Designing a Minibinder Against the Sulfurtransferase SufU

Let us start with a phenylalanine. It sits in a loop of our target, the zinc-dependent sulfurtransferase SufU from Verrucomicrobiota, and offers a greasy aromatic ring at a site with plenty of charged residues. The sequence we have may be just one domain of the protein.

Here is the target: MEIEELYQEVILDHSRRPRNFGELPDAAVRVHGDNPACGDEIHLAVKFDAGGGLEDIKFTGRGCAISQASASLMTMKLKGKSRKEAVEMLHAFHDLVTNDAGDASKPLGDLRVMKGVRNFPQRVKCAMLPWRAVEQAFEQGAGEATVSTEPT

And here is the starting binder, 65 residues long: QPEFFRLLTPERQQALREFLNSDDPQDRRLGRLAYDELRRAPERHVGIWEYLFDIIMFRLEQRRR

Backbone model:
């Protein structure tokens, strides 16, 4: 397996300089997500538009390069998307990092740099954590919620 | 040896030495990136150098097959 399939400069860039990183004072919902297996932590803040889509989205947190890059790329991709589009993208991303997305991953754009995560099954939860937080934000609708990648 | 190097497990220390001294230019590049990230922020951005070590260890395991 070539190093280029595993190593991505985009992952390093988004981990070092995450986009949409910070607070969102007028958020409708805030989600605290954790992945105890890796010690990842995300604080996601979401503002919905009138149709229930993602008007604005920001995050803070700490964790591995995979979780931080995934969150950064996700926020760029999902801003302005409907709930339906966001959920479809969540499923496509999950397929990408677990195995069999193939060309179905084309709507993911730059998120496709995360394909190498499938070679590290222990990192799949890292990659998915921000997406689980978005999923929970839609379910919660308002206020505060928590989500974890691990059973209690 | 630099102080931050001792934050690595013995297995990671050996892997890093092997990559830094490898005849394969891809190994040397990856070793240098991992070394530099560890040196820059041993307690901060833990995910970056750990990600690079995930790749190093995976590459070593593939060689044993």
């Amino acid at each position: 397996m070539e190093i280029e399939e595993l190593y991505q400069e985009v992952i390093l860039d988004h981990s070092r300089r995450p986009r949409n990183f910070g607070e969102l004072p007028d958020a409708a919902v805030r989600v605290h997500g954790d992945n105890p297996a890796c010690g990842d932590e995300i604080h996601l803040a979401v503002k919905f538009d009138a149709g229930g889509g993602l008007e604005d989205i920001k995050f803070t947190g700490r964790g591995c390069a995979i979780s931080q890059a995934s969150a950064s790329l996700m926020t760029m991709k999902l801003k302005g998307k409907s709930r339906k589009e966001a959920v479809e993208m969540l499923h496509a991303f999950h397929d990408l990092v677990t195995n069999d997305a193939g060309d179905a991953s084309k709507p993911l754009g730059d998120l496709r740099v995360m394909k190498g995560v499938r070679n590290f099954p222990q990192r799949v939860k890292c990659a998915m954590l921000p997406w689980r937080a978005v999923e929970q934000a839609f379910e919660q609708g308002a206020g505060e919620a928590t989500v974890s990648t691990e059973p209690t | 040896q630099p102080e931050f190097f001792r934050l690595l497990t013995p297995e990671r220390q050996q892997a890093l030495r092997e990559f830094l001294n490898s005849d394969d230019p891809q190994d040397r590049r990856l070793g240098r990136l991992a070394y530099d990230e560890l040196r820059r922020a041993p307690e901060r951005h833990v995910g970056i150098w750990e990600y690079l070590f995930d790749i190093i260890m995976f590459r070593l395991e593939q060689r044993r097959r």

Every structure and every effect on binding you will hear about is a computed estimate, and none was measured.

That phenylalanine is the target's Phe120. At the start, the binder's fourth helix lay against it and against hydrophobic neighbors such as Ile11 and Leu12, while its third helix reached the target's Ile3, Tyr7, Glu9 and Arg16. Each substitution that follows was made in the binder, on the best design so far, and judged against that design.

The first design carried Y51R, in the fourth helix, and due to this substitution the predicted interaction was undermined. The binder's Tyr51 had nestled among the target's Ile11, Leu12, Ala65 and Ile66, hydrogen bonding to the backbone of Leu6 and Gln8. With arginine, no reliable binding arrangement emerged. Presumably a charge was poorly accommodated in such oily surroundings.

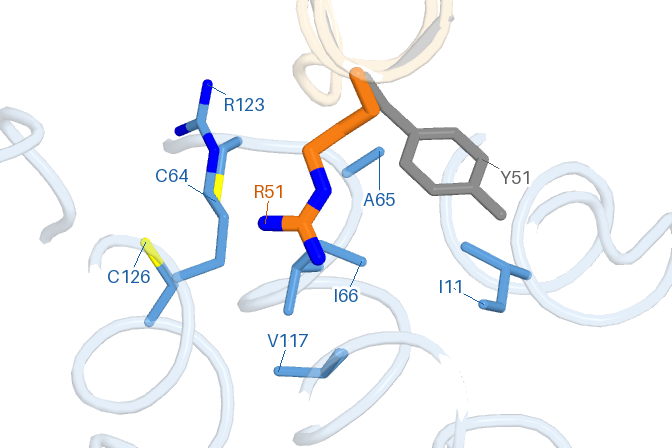
Y51R laid onto the earlier pose near Ile11, Ala65 and Ile66, with the old side chain gray, the new one orange and target residues blue. Only one of the repeated predictions is pictured each time, with dashes for its possible hydrogen bonds; the description keeps to bonds found in a majority of the models.

Next came Y51G, which was predicted to be unfavorable toward the target. Glycine removed the side chain altogether, and the binder's placement became uncertain. Lost hydrophobic contact is a likely reason, though glycine also tends to destabilize helices.

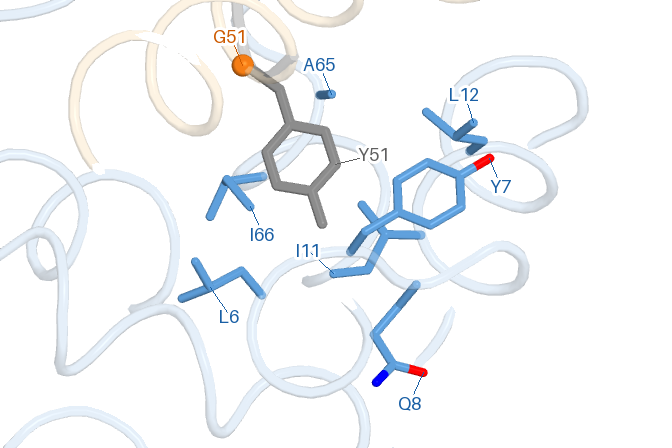
Y51G laid onto the earlier pose, with the target's Ile11, Leu12, Ala65 and Ile66.

What happened with D54I, one turn along, was that predicted binding stayed put. The binder's Asp54 had touched the target's Phe120 and formed a salt bridge with Arg123. Isoleucine leaned against both, and the binder's Glu50 took over the salt bridge, which may have compensated. Some contacts with the target's Ile3 and Leu6 slipped away, and the starting design stayed.

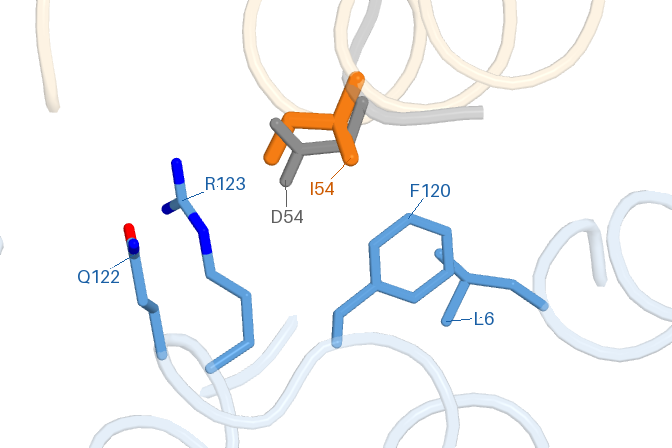
D54I beside the target's Phe120 and Arg123.

For predicted binding, the combination of Q26A in the third helix with D54H and F58I in the fourth was detrimental. The original residues had touched the target's Ile3, paired with Arg123, and covered Met1, Leu6, Asn119 and Phe120. The new design could not be placed with confidence, and we cannot single out a culprit.

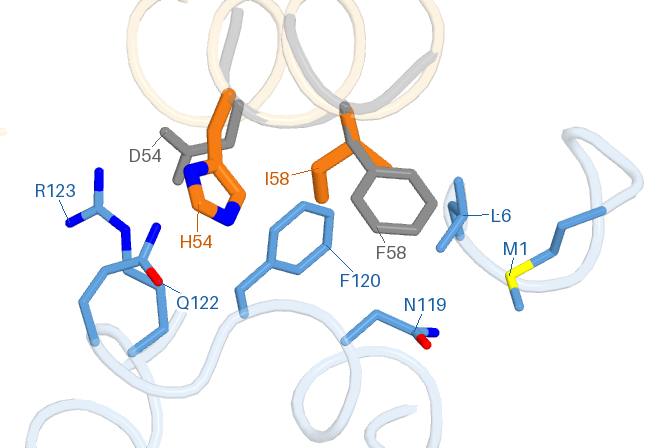
F58I and D54H laid onto the earlier pose, near the target's Leu6, Phe120 and Arg123.

Then came R29M and L30R in the third helix, with I55W in the fourth, adding up to a predicted setback. The binder's Arg29 had paired with the target's Glu9, Leu30 had touched Ile3, and Ile55 had rested on Leu6 and Tyr7. No dependable complex formed in the model. The lost charge, the new charge or the added bulk could each have been responsible.

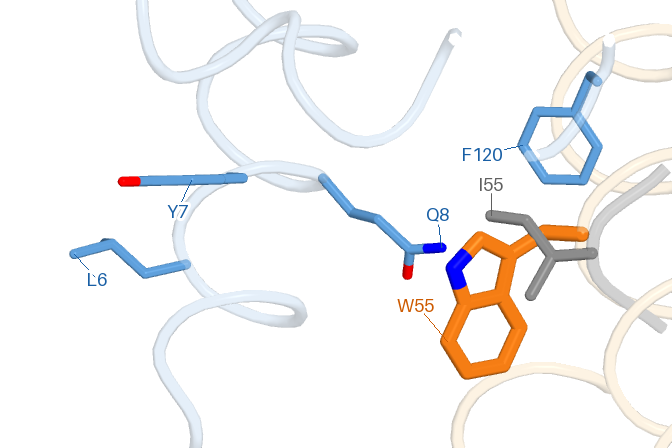
I55W with the target's Leu6, Tyr7, Gln8 and Phe120.

Due to L33R, in the third helix, the modelled interaction was reinforced. Leucine had simply rested against the target's Tyr7. Arginine hydrogen bonded to it and took over the Glu9 salt bridge from the binder's Arg29, apparently outweighing the cost of approaching the target's positive Arg16. Elsewhere, the binder's Val46 met Ala65 and Gln68, and its Gly47 made a backbone hydrogen bond with Gly63, although Leu30 and Tyr51 gave up some contact. This became the best design so far.

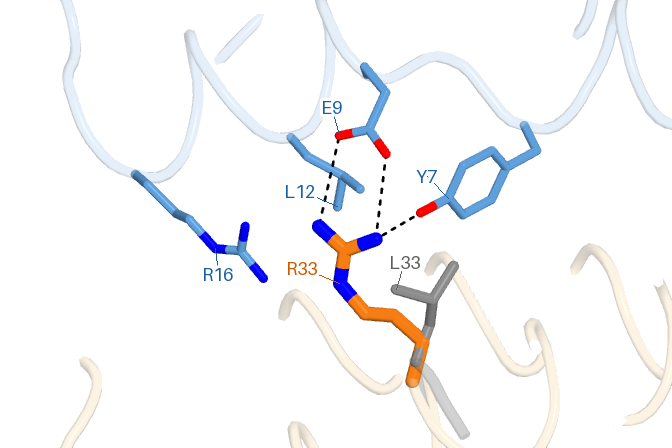
L33R among the target's Tyr7, Glu9, Leu12 and Arg16.

F58Y, in the fourth helix, was computed to be unfavorable. Phenylalanine had covered the target's Leu6, Asn119 and Phe120. Tyrosine added a hydrogen bond to Asn119 but left Leu6, and the binder lost its link from Gly47 to the target's Gly63. A new hydrogen bond need not be a net gain, since polar groups must shed water to make one.

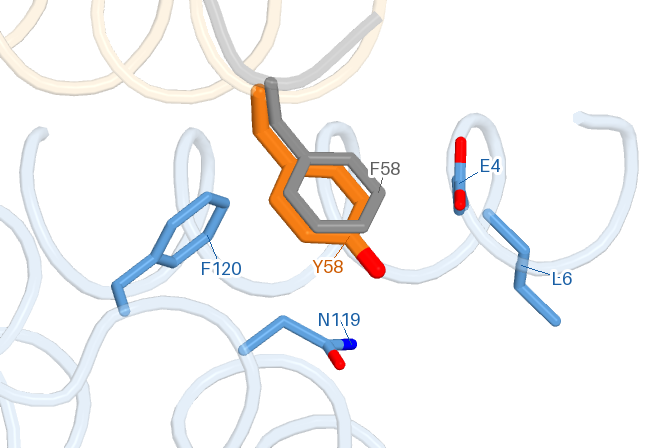
F58Y near the target's Leu6, Asn119 and Phe120.

With F58Q, expected binding went down sharply. Glutamine offered polarity without a ring, and the model found no convincing fit. Taken with the tyrosine result, this suggests that the patch around the target's Phe120 preferred a nonpolar ring.

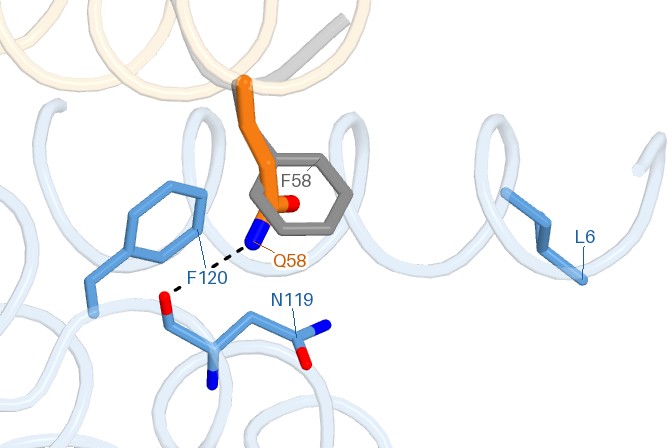
F58Q with the target's Leu6, Asn119 and Phe120.

For modelled binding, D54T was detrimental. Threonine touched the target's Phe120 and Arg123, but replaced the salt bridge with a hydrogen bond, and the binder's Val46 and Gly47 lost their contacts. Unlike in the isoleucine design, Glu50 did not step in, which may explain the difference.

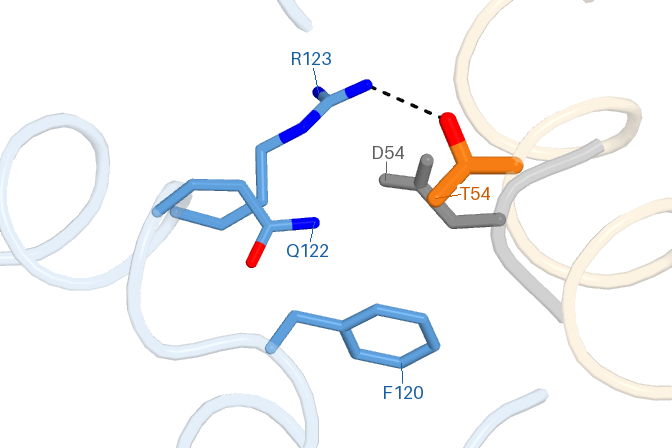
D54T beside the target's Phe120 and Arg123.

The summary for R33M was a large predicted setback. Methionine is long and flexible, but could not reproduce arginine's polar bonds to the target's Tyr7 and Glu9, and no trustworthy arrangement remained. Leucine had been tolerated here, however, so lost charge cannot be the whole explanation.

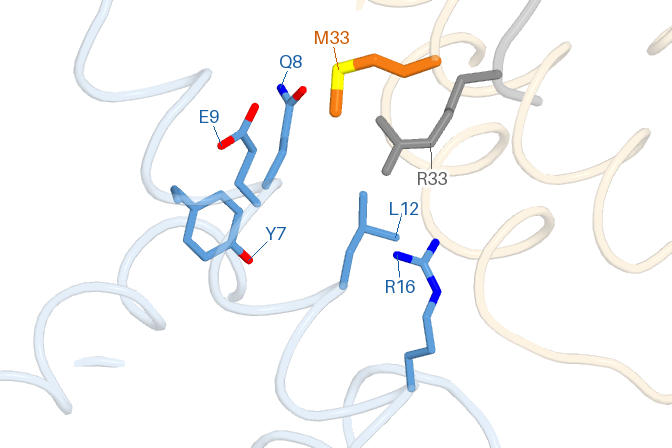
R33M near the target's Tyr7, Glu9 and Arg16.

Due to D54E, the computed interaction was badly undermined. Glutamate kept the charge and added just one methylene group, yet the binder no longer settled on the target. Perhaps the longer side chain fitted poorly between Phe120 and Arg123, but the contacts do not tell us.

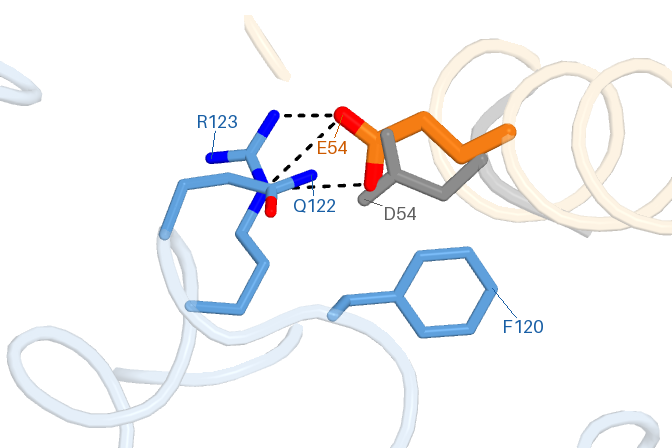
D54E with the target's Phe120, Gln122 and Arg123.

The next design combined G31A in the third helix with I48N and Y51W in the fourth, and was predicted to be favorable. The binder shifted on the target. Position 31 made no steady contact before or after, though alanine generally suits a helix better. Isoleucine at 48 had touched the target's Arg16, whereas asparagine lay against Leu12 and Ala65 and hydrogen bonded to Ser15.

Tryptophan at 51 traded tyrosine's backbone hydrogen bonds and Leu12 contact for a hydrogen bond to Gln8, kept Ile11 and Ile66, and reached Val117 and Phe120. Its larger ring plausibly filled this hydrophobic region better, but none of these substitutions was tested alone. In the new position, the binder's Arg29 paired with the target's Glu5, while Arg33 lost its bond to Tyr7. All three substitutions were carried forward.

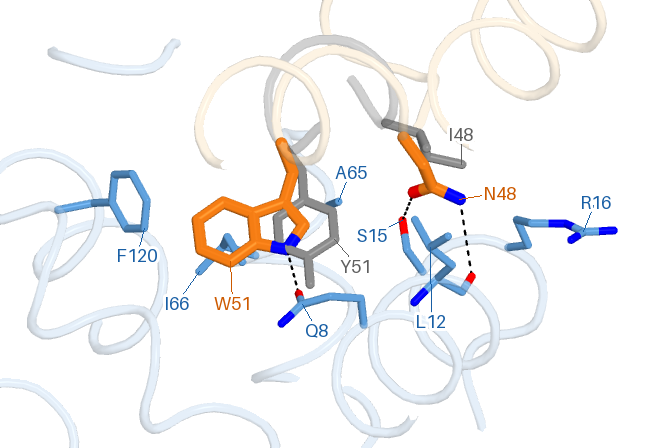
Y51W and I48N with the target's Gln8, Leu12, Ser15, Ile66 and Phe120.

What happened with Q26S in the third helix, plus N48Q and L52K in the fourth, was that predicted binding fell steeply. The binder's Gln26 had touched the target's Glu2, Asn48 had bonded to Ser15, and Leu52 had rested on Leu12. The resulting complex was too uncertain to interpret. Lysine beside a leucine or an overlong amide at 48 could have hurt, but their effects cannot be separated.

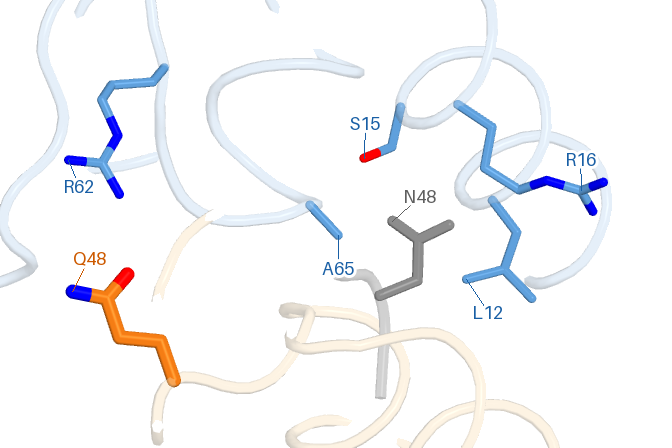
N48Q laid onto the earlier pose, near the target's Leu12, Ser15 and Ala65.

For predicted binding, R29Y in the third helix was beneficial. Arginine's salt bridge with the target's Glu5 gave way to a ring lying against Glu5 and Glu9, with hydrogen bonds to the backbone of the former and to the latter. Exposed salt bridges are often worth little, so this closer fit may have offered more. The binder's Trp51 also eased away from Gln8 and met Arg123, and Ile55 reached Phe120. This became the best design so far.

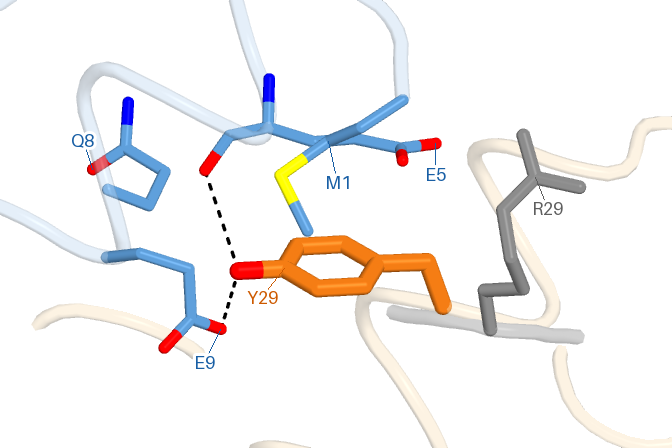
R29Y beside the target's Glu5, Gln8 and Glu9.

The summary for R33Y, one turn away, was a major predicted setback. Arginine had lain along the target's Glu9 and Leu12 while forming a salt bridge with Glu9. With tyrosine, the model could not locate the binder reliably. As with methionine, the replacement probably lacked arginine's useful combination of shape and charge.

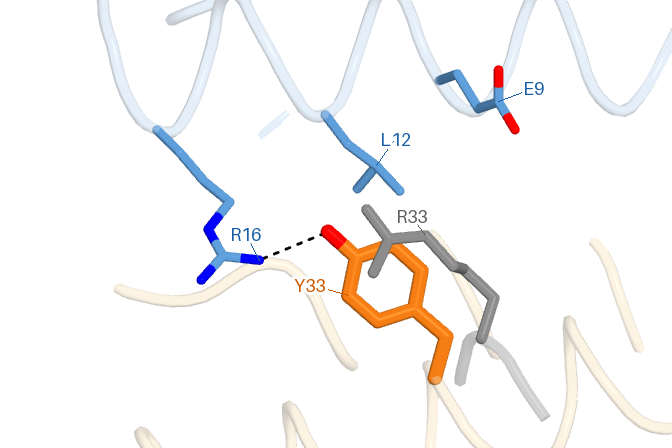
R33Y with the target's Glu9, Leu12 and Arg16.

R40T, also in the third helix, left the modelled interaction undisturbed. Arginine had pressed against the target's Arg16 despite their like charges, whereas threonine only grazed it, and the binder's Arg33 no longer came close to it either. Relieved repulsion and lost contact may have cancelled. The substitution was not kept.

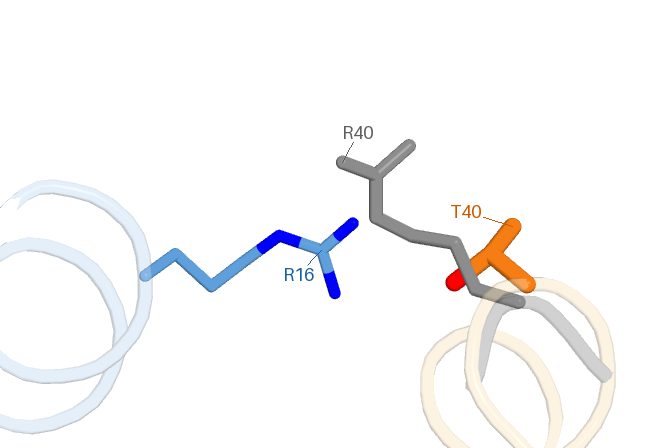
R40T near the target's Arg16.

G47N, in the loop before the fourth helix, had no appreciable predicted effect. Glycine had only brushed the target's Ala65, while asparagine made a backbone hydrogen bond with Gly63. The binder's Arg44 and Val46 gained contacts too, but Trp51 lost touch with the target's Ile11, perhaps offsetting them. Glycine stayed.

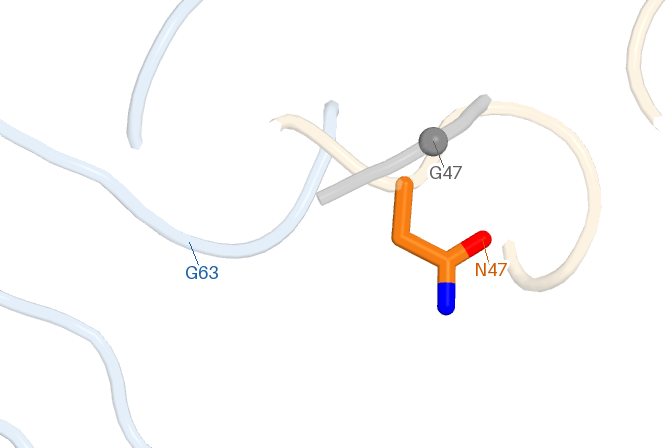
G47N beside the target's Gly63.

With E37T and R40E in the third helix, and I55V in the fourth, expected binding went down. Position 37 only skimmed the target's Arg16 either way, and glutamate at 40 turned a repulsion into a salt bridge with it. Valine at 55 kept Phe120 but lost Gln8, which the binder's Tyr29 now touched. The smaller side chain may have cost more than the salt bridge earned, though neither was tested alone.

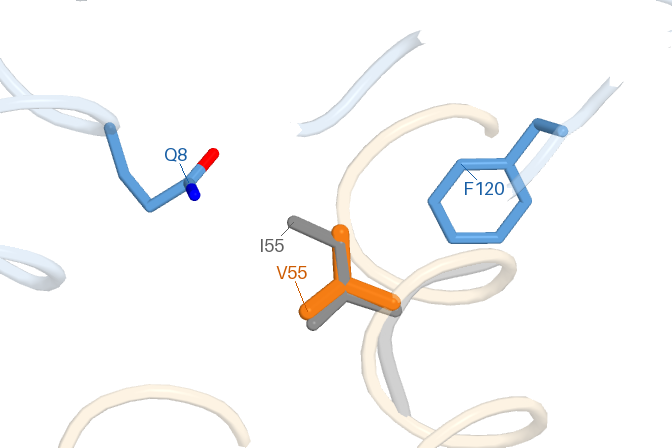
I55V with the target's Gln8 and Phe120.

The best design overall was therefore the one carrying R29Y, G31A, L33R, I48N and Y51W. It was predicted to bind far better than the start, with a confidently modelled interface.

Here is its sequence: QPEFFRLLTPERQQALREFLNSDDPQDRYLARRAYDELRRAPERHVGNWEWLFDIIMFRLEQRRR

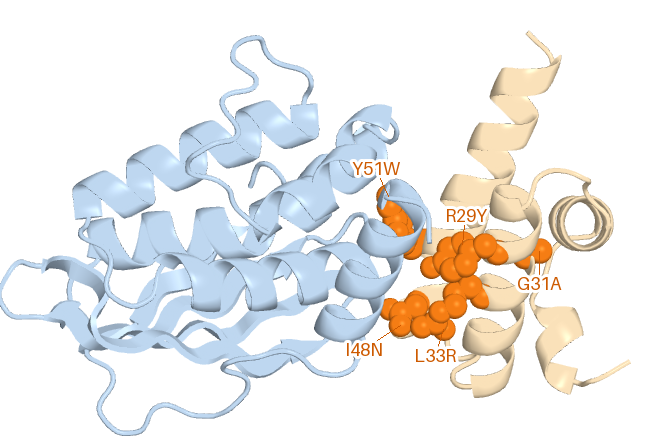
The whole final complex, with the target pale blue, the binder pale orange and side chains that differ from the start as orange spheres.

So what does this target want? The predictions favor a hydrophobic center on the binder's fourth helix, with a large aromatic at 51 against the target's Ile11, Ile66, Val117 and Phe120, and phenylalanine at 58 against Asn119 and Phe120. The best design supported these with Leu52 and Ile55, and with Asn48 bonding to the target's Ser15, though none of those three was varied alone. At 54, the predictions favor aspartate facing Arg123, with isoleucine tolerated in the starting design. On the third helix, they favor tyrosine at 29 across the target's Glu5 and Glu9, and arginine at 33 paired with Glu9.

They argue against arginine or glycine at 51, tyrosine or glutamine at 58, glutamate or threonine at 54, and methionine or tyrosine at 33. Easing the repulsion near the target's Arg16 or adding loop contacts brought no predicted gain, so the better guide was how well each side chain's shape and charge matched the heart of the site.